# Side-chain substitutions in a minibinder against a prepilin-type protein

The site posed a problem of mixed chemistry: positively charged arginines, which need polar partners, lay beside aromatic and aliphatic side chains, which favor nonpolar cover. The target was a prepilin-type cleavage/methylation domain-containing protein from Pseudomonadota, and the binder was a helical protein of 78 residues.

Target sequence: MLDLFSVLYASYLLVTPVQGSVAAYQAQQARSELATAEQVARAIGDDIGAYYLLNKRIPADLKQAGYSKPLPDMIDSVQIRERDGILRVNMKDERFAGGGLIFNPSLTEGGSIQWRCSGVRLPWYWLPASCQAYRPATQPGAATP

Starting binder: MDDDTLRSIYDLYERYERNPADAAESNARIRALIAAAGIDEWDFELPGPMWEARLELAERLGEPERAAYYRRKLEEAQ

Computed backbone of the complex, before any changes:
Amino acid sequence: MLDLFSVLYASYLLVTPVQGSVAAYQAQQARSELATAEQVARAIGDDIGAYYLLNKRIPADLKQAGYSKPLPDMIDSVQIRERDGILRVNMKDERFAGGGLIFNPSLTEGGSIQWRCSGVRLPWYWLPASCQAYRPATQPGAATP
Amino acid sequence: MDDDTLRSIYDLYERYERNPADAAESNARIRALIAAAGIDEWDFELPGPMWEARLELAERLGEPERAAYYRRKLEEAQ
Repeated sequence: MLDLFSVLYASYLLVTPVQGSVAAYQAQQARSELATAEQVARAIGDDIGAYYLLNKRIPADLKQAGYSKPLPDMIDSVQIRERDGILRVNMKDERFAGGGLIFNPSLTEGGSIQWRCSGVRLPWYWLPASCQAYRPATQPGAATP
Repeated sequence: MDDDTLRSIYDLYERYERNPADAAESNARIRALIAAAGIDEWDFELPGPMWEARLELAERLGEPERAAYYRRKLEEAQ
């Protein structure tokens, strides 16, 4: 005869692992999509960099940069900020809630463009490892001029 | 951005990190606080866990238990 504690404990174990598996699955899917988005963004960044080195201007959009490949389905849009060339990757899935990846350009001493990745309004552990290396010295508004 | 607003933003991020399923609520409140501070959201990055920044804020606000926690996390990440 099974006692009440054995039945309740077994039920708890079955439900708890299933709920934990859903959360882990969601996080793995988010990381997979963001990893793909990073790869696409770096390819776009290469085209932006080539455009900038040739024309000495930031391209207004991906078409002007010479990037003509369709964006993968998980990416909603990619935007280039005119004043500084920052690249914003917006994700479609509602789990991202309008958050995405940001790529900051800089010139190397060799004259090429390099891109530093970070996140905007995402859990940090969803980010690709390469997007977690940047640590701004201060947050905007923490110690402002 | 004043430190109380930044504390509110970091608290919302910590809630988001603990429960990503509530992303819409936390994200919307974070966005609103950044906008109320007059900051372009593209300039408010939270790459990685930002333990050093969280520690600095906890120290400025006199939150010793939080500061100790963030200091330990910062040491573990190095």

All structures and changes in binding were computed, and none was confirmed by measurement. Each mutant was made from the working design, the best obtained up to that point, and compared with it. Below, residues numbered up to 78 belong to the binder and higher numbers to the target.

## Glu41Arg

Glu41, in helix 3, formed salt bridges with the target's Arg88 and Arg121. For binding, Glu41Arg was predicted to be very harmful. No reliable pose emerged, probably because charge reversal turned attraction into repulsion.

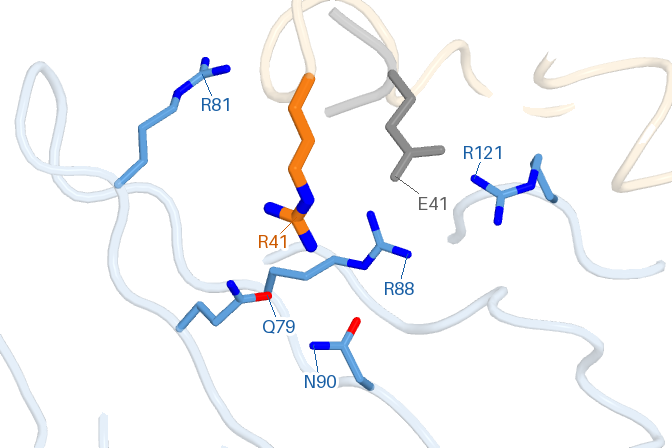
Glu41Arg near Arg88 and Arg121, with the old side chain gray, the new one orange and target residues blue. In every panel, a dashed line is a polar contact in that particular model; the text counts only contacts that most of the models share.

## Asp43Gln

Asp43, also in helix 3, paired with the target's Arg81 and Arg83. With Asp43Gln, the complex was expected to be less stable. Glutamine packed on Ile86, while the binder shifted and lost hydrogen bonds elsewhere. A neutral amide apparently could not replace the carboxylate.

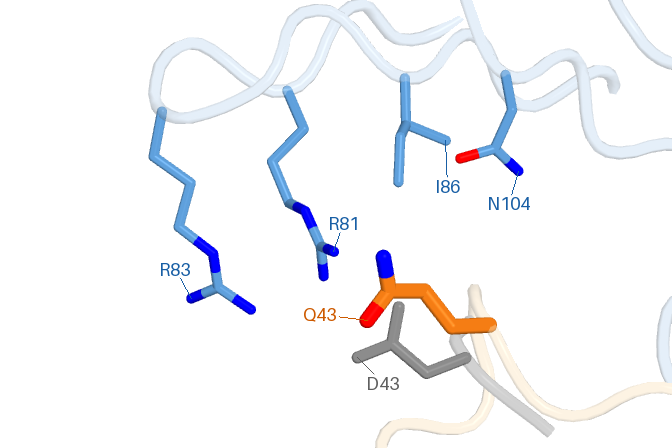
Asp43Gln with Arg81, Arg83 and Ile86.

## Glu17Leu

Glu17, in helix 1, lay against the target's Pro123, Trp124 and Tyr125, with a backbone hydrogen bond to Tyr125. For Glu17Leu, predicted binding got worse. Leucine kept the Pro123 and Tyr125 packing but lost Trp124 and the hydrogen bond, suggesting that its branched shape fitted this patch poorly.

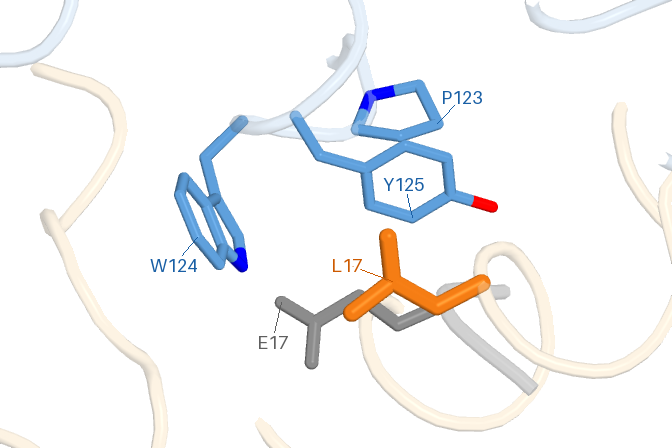
Glu17Leu with Pro123, Trp124 and Tyr125.

## Tyr13Asp

Tyr13, in helix 1, packed on the target's Arg121 and hydrogen-bonded to its backbone. Introducing Tyr13Asp gave a large decline in predicted binding. The mutant had no dependable pose. Despite its complementary charge, aspartate probably lacked the reach and surface of the ring.

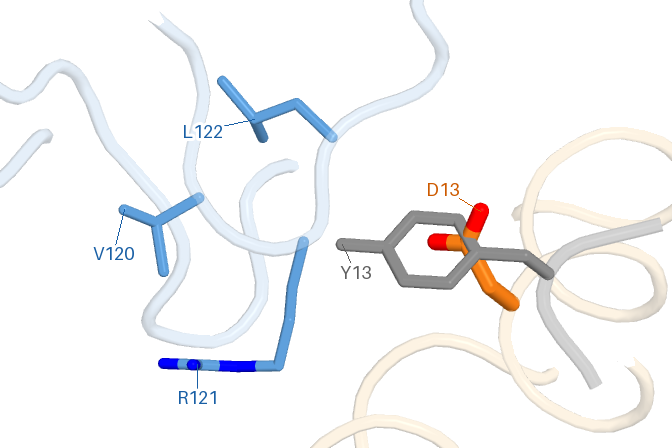
Tyr13Asp with Val120, Arg121 and Leu122.

## Glu41Lys

Glu41 still bridged the target's Arg88 and Arg121. In the Glu41Lys mutant, modelled recognition was far poorer. As with arginine, the binder could not be placed with confidence, which pointed to positive charge as the shared fault.

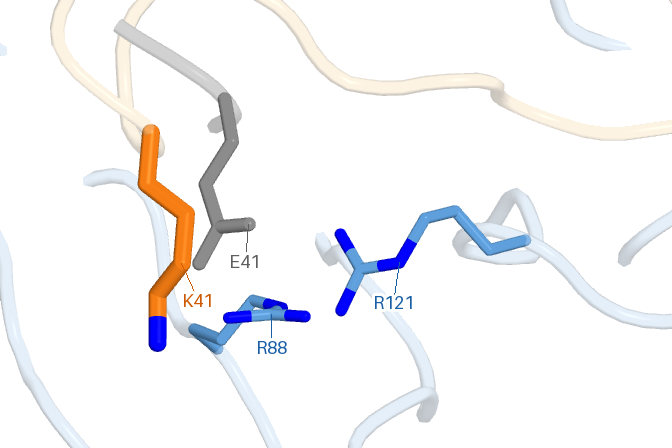
Glu41Lys with Arg88 and Arg121.

## Trp42Ser

Trp42, in helix 3, covered the target's strand residues Gln79, Arg81, Ile86, Arg88 and Ile102. Trp42Ser was predicted to harm binding. The pose shifted, leaving this position only a backbone hydrogen bond to Arg81. Serine was presumably too small to cover the isoleucines and arginine stems.

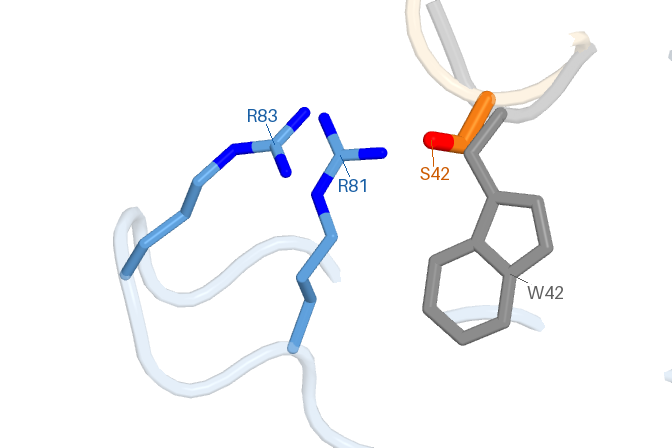
Trp42Ser with Arg81 and Arg83.

## Pro49Glu

Pro49, in the loop after helix 3, rested on the target's Trp124. Once the binder acquired Pro49Glu, the computed complex was much less stable. Glutamate still touched Trp124, but the binder moved and Tyr13 and Arg31 lost their packing on Arg121. Proline's rigidity may have held the loop in register.

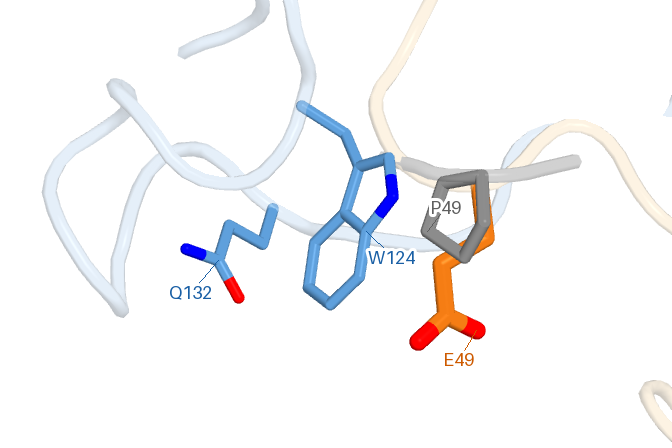
Pro49Glu with Trp124 and Gln132.

## Asn27Glu

Asn27, in helix 2, hydrogen-bonded to the backbone of the target's Phe96, Ala97 and Arg121. With Asn27Glu, predicted binding got far worse. Glutamate packed on Arg121 and Leu122 without those bonds. The likely reason was that an amide can donate hydrogen bonds to backbone carbonyls, whereas a carboxylate cannot.

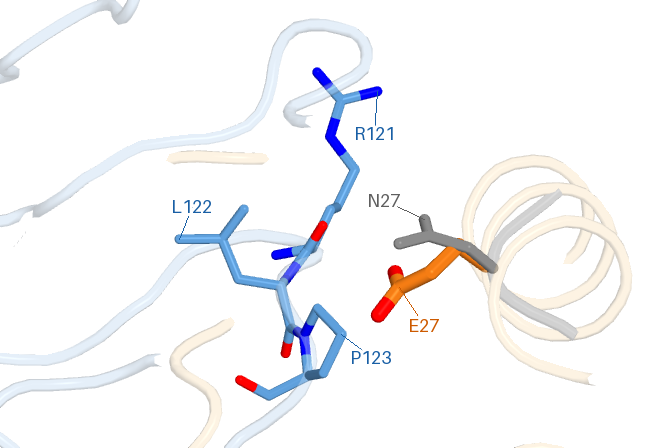
Asn27Glu with Arg121, Leu122 and Pro123.

## Met1Tyr

Met1, at the binder's N-terminus, only grazed the target's Ala142. Introducing Met1Tyr produced a decline in computed binding. Tyrosine merely brushed Pro140, and such marginal contacts did not explain the result.

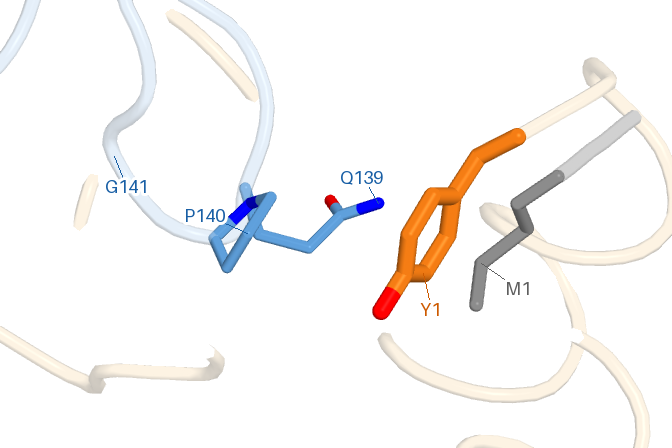
Met1Tyr with Gln139, Pro140 and Gly141.

## Ala23Met

Ala23, in helix 2, scarcely reached the target's Arg95 and Ala97. In the Ala23Met mutant, predicted recognition was better, and it became the working design. Methionine packed on Phe96, Ala97, Leu122, Pro123 and Trp126. Filling this hydrophobic hollow with a flexible side chain apparently outweighed the hydrogen bonds that Tyr13 and Asn27 lost as the pose adjusted.

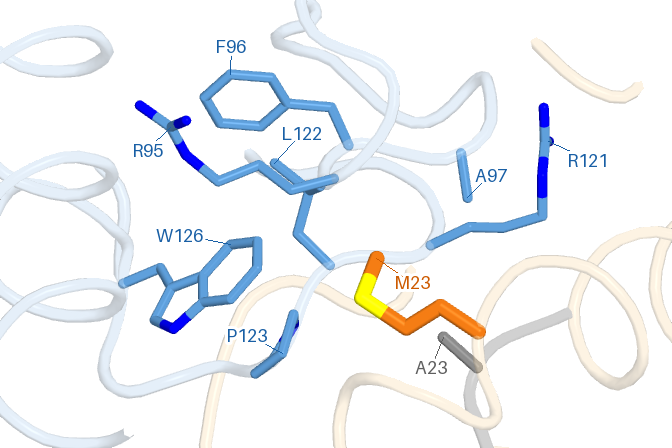
Ala23Met with Phe96, Ala97, Leu122, Pro123 and Trp126.

## Glu56Trp

Glu56, in helix 4, formed a salt bridge with the target's Arg135. For predicted binding, Glu56Trp was essentially inconsequential, and it was not retained. Tryptophan packed on Gln139 and Pro140 in a shifted pose, perhaps just offsetting the lost charge pair.

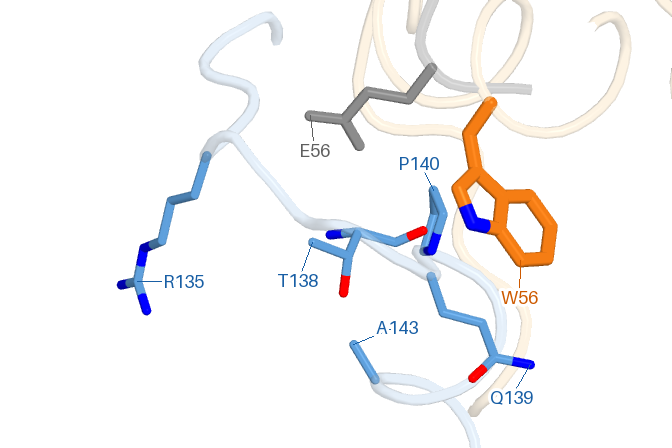
Glu56Trp with Arg135, Gln139 and Pro140.

## Gly48Tyr

Gly48, in the loop after helix 3, made only glancing contact with the target's Trp124 and Ala133. With Gly48Tyr, the complex was expected to be more stable, and the substitution joined Ala23Met in the working design. Tyrosine packed on Gly119, and the pose shifted to bring Leu46 onto Ile102 and Asn104. Either contact could have contributed.

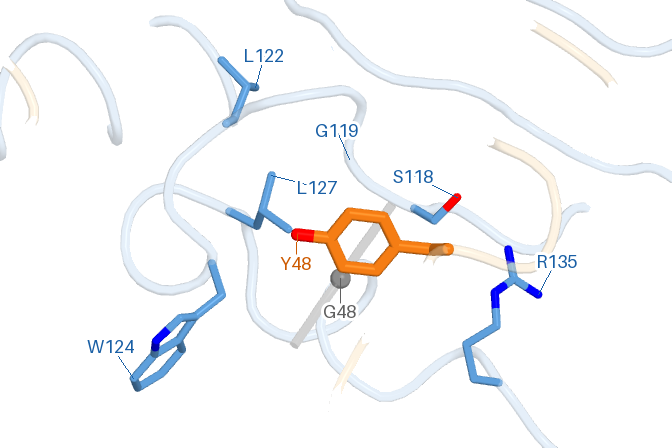
Gly48Tyr with Ser118, Gly119 and Trp124.

## Arg31Ala

Arg31, in helix 2, packed on the target's Arg121 despite their like charges. For Arg31Ala, modelled binding got much worse. Alanine still touched Arg121, but the binder moved, breaking the salt bridge from Glu45 to Arg121 and the packing of Leu46. The long side chain may have braced the pose enough to outweigh any repulsion.

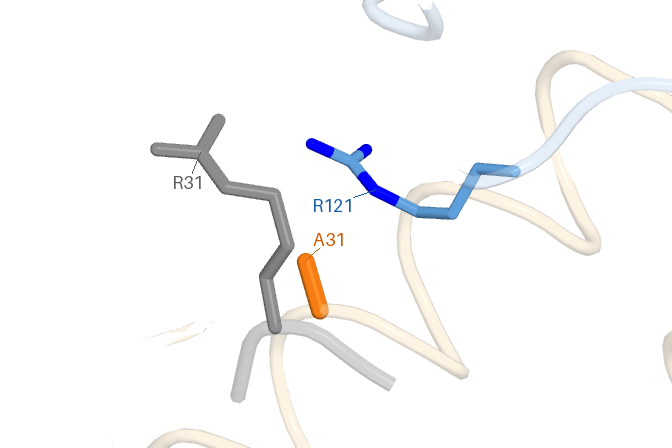
Arg31Ala with Arg121.

## Met50Asn

Met50, in the loop before helix 4, had no persistent target contact. Introducing Met50Asn led to a steep decline in predicted binding. Asparagine skimmed Arg135 and Pro136, while distant Tyr16 lost its hold on Arg121 and Leu122. Asparagine may have favored a different loop shape, although the contacts did not establish a cause.

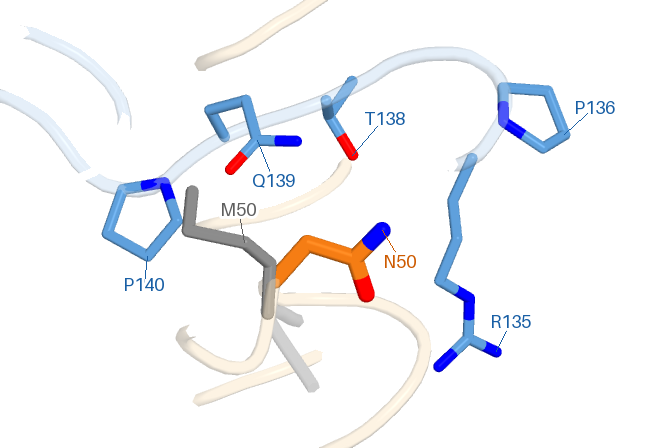
Met50Asn with Arg135 and Pro136.

## Trp42Glu

Trp42 still spanned the target's strands from Gln79 to Ile102. In the Trp42Glu mutant, computed recognition was poorer. Glutamate paired with Arg88 and touched Ile86 and Ile102, but Glu45 lost its salt bridge and Leu46 its packing. Together with the serine result, this suggested that the position needed a broad ring more than a complementary charge.

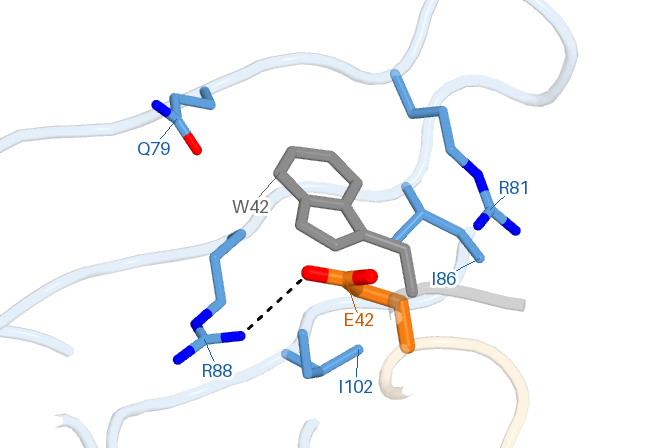
Trp42Glu with Arg81, Ile86, Arg88 and Ile102.

## Pro47Gln

Pro47, at the end of helix 3, made no lasting target contact in the working design. For binding, Pro47Gln was predicted to be beneficial, and it was carried forward. Glutamine made no lasting contact either, but Pro49 and Met50 settled onto Tyr134, and Met50 onto Arg135, while Tyr48 left Gly119. Removing proline's backbone constraint probably let the loop reseat.

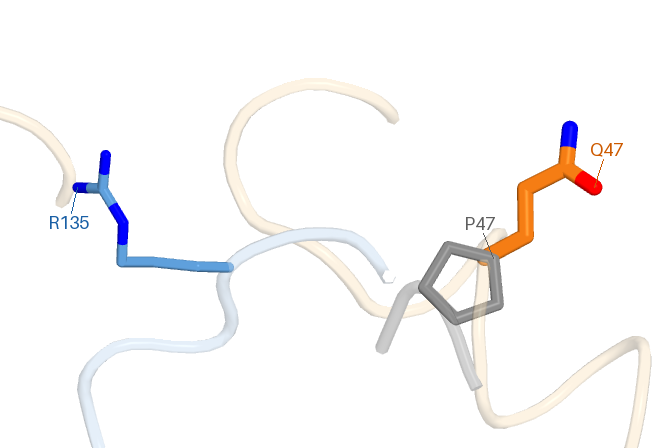
Pro47Gln with Arg135.

## Met50Gly

Met50 now packed on the target's Tyr134, Arg135 and Pro136. With Met50Gly, the modelled complex was about as stable as before, and methionine was kept. Glycine hardly touched Tyr134, while Trp51 gained packing on Ala133 and lost a backbone hydrogen bond. The methionine contacts thus seemed dispensable, so the earlier penalty may have reflected asparagine itself or the loop as it then stood.

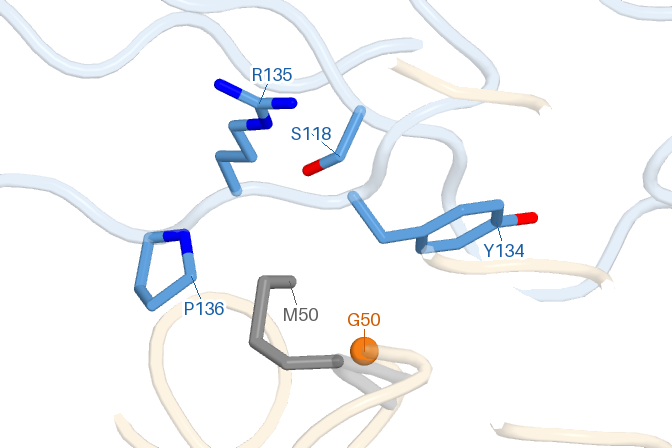
Met50Gly with Tyr134, Arg135 and Pro136.

## Asp43Ser

Asp43 still paired with the target's Arg81 and Arg83. For Asp43Ser, predicted binding got worse. Serine barely reached Arg81, and new salt bridges from Asp40 to Arg83 and Glu41 to Arg121 did not compensate. As with glutamine, loss of the negative charge was the likely cause.

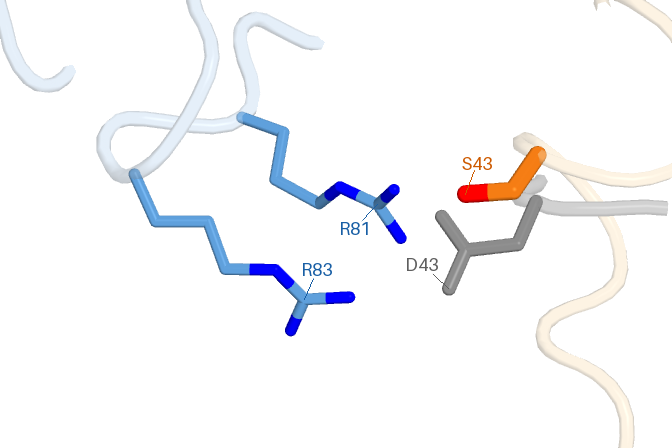
Asp43Ser with Arg81 and Arg83.

## The resulting design

The best design carried Ala23Met + Pro47Gln + Gly48Tyr. It was predicted to bind far better than the starting binder, with a confidently modelled interface.

Final binder: MDDDTLRSIYDLYERYERNPADMAESNARIRALIAAAGIDEWDFELQYPMWEARLELAERLGEPERAAYYRRKLEEAQ

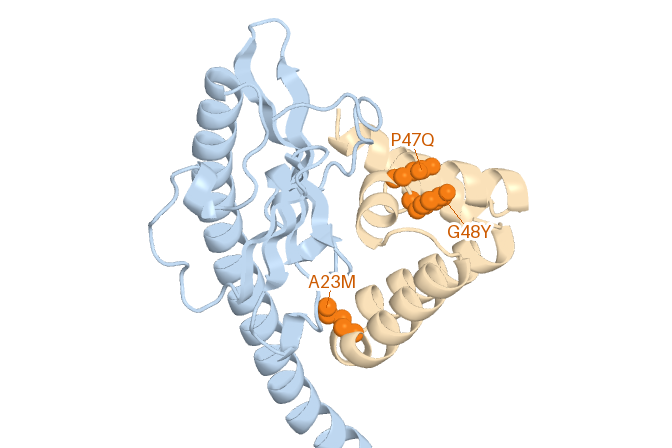
The final complex, with the target pale blue, the binder pale orange and the side chains that differ from the start as orange spheres.

## What the predictions favored

Against the target's arginine-rich strands, the predictions favored a carboxylate at binder position 43, facing Arg81 and Arg83, and a broad aromatic ring at 42, over Ile86 and the arginine stems. On the hydrophobic patch of Phe96, Leu122, Pro123 and Trp126, they favored a long nonpolar side chain at 23. Around Arg121, they favored a hydrogen-bond donor at 27 and a long side chain at 31. Untested residues also carried the final interface, including Tyr16 on Leu122, Glu45 paired with Arg121, Leu46 on Ile102 and Trp51 on Trp124 and Tyr134.

The segment after helix 3 did best with Gln47, Tyr48 and Pro49, probably in part through its shape. Tyr13 and Glu41 mattered in the starting pose, although neither kept a steady contact in the final one.

The predictions disfavored positive charge at 41, neutral residues at 43, leucine at 17, asparagine at 50 and tyrosine at 1. They also disfavored acids at 13, 27, 42 and 49: even on this arginine-rich surface, negative charge was a poor exchange for packing, backbone hydrogen bonds or loop rigidity.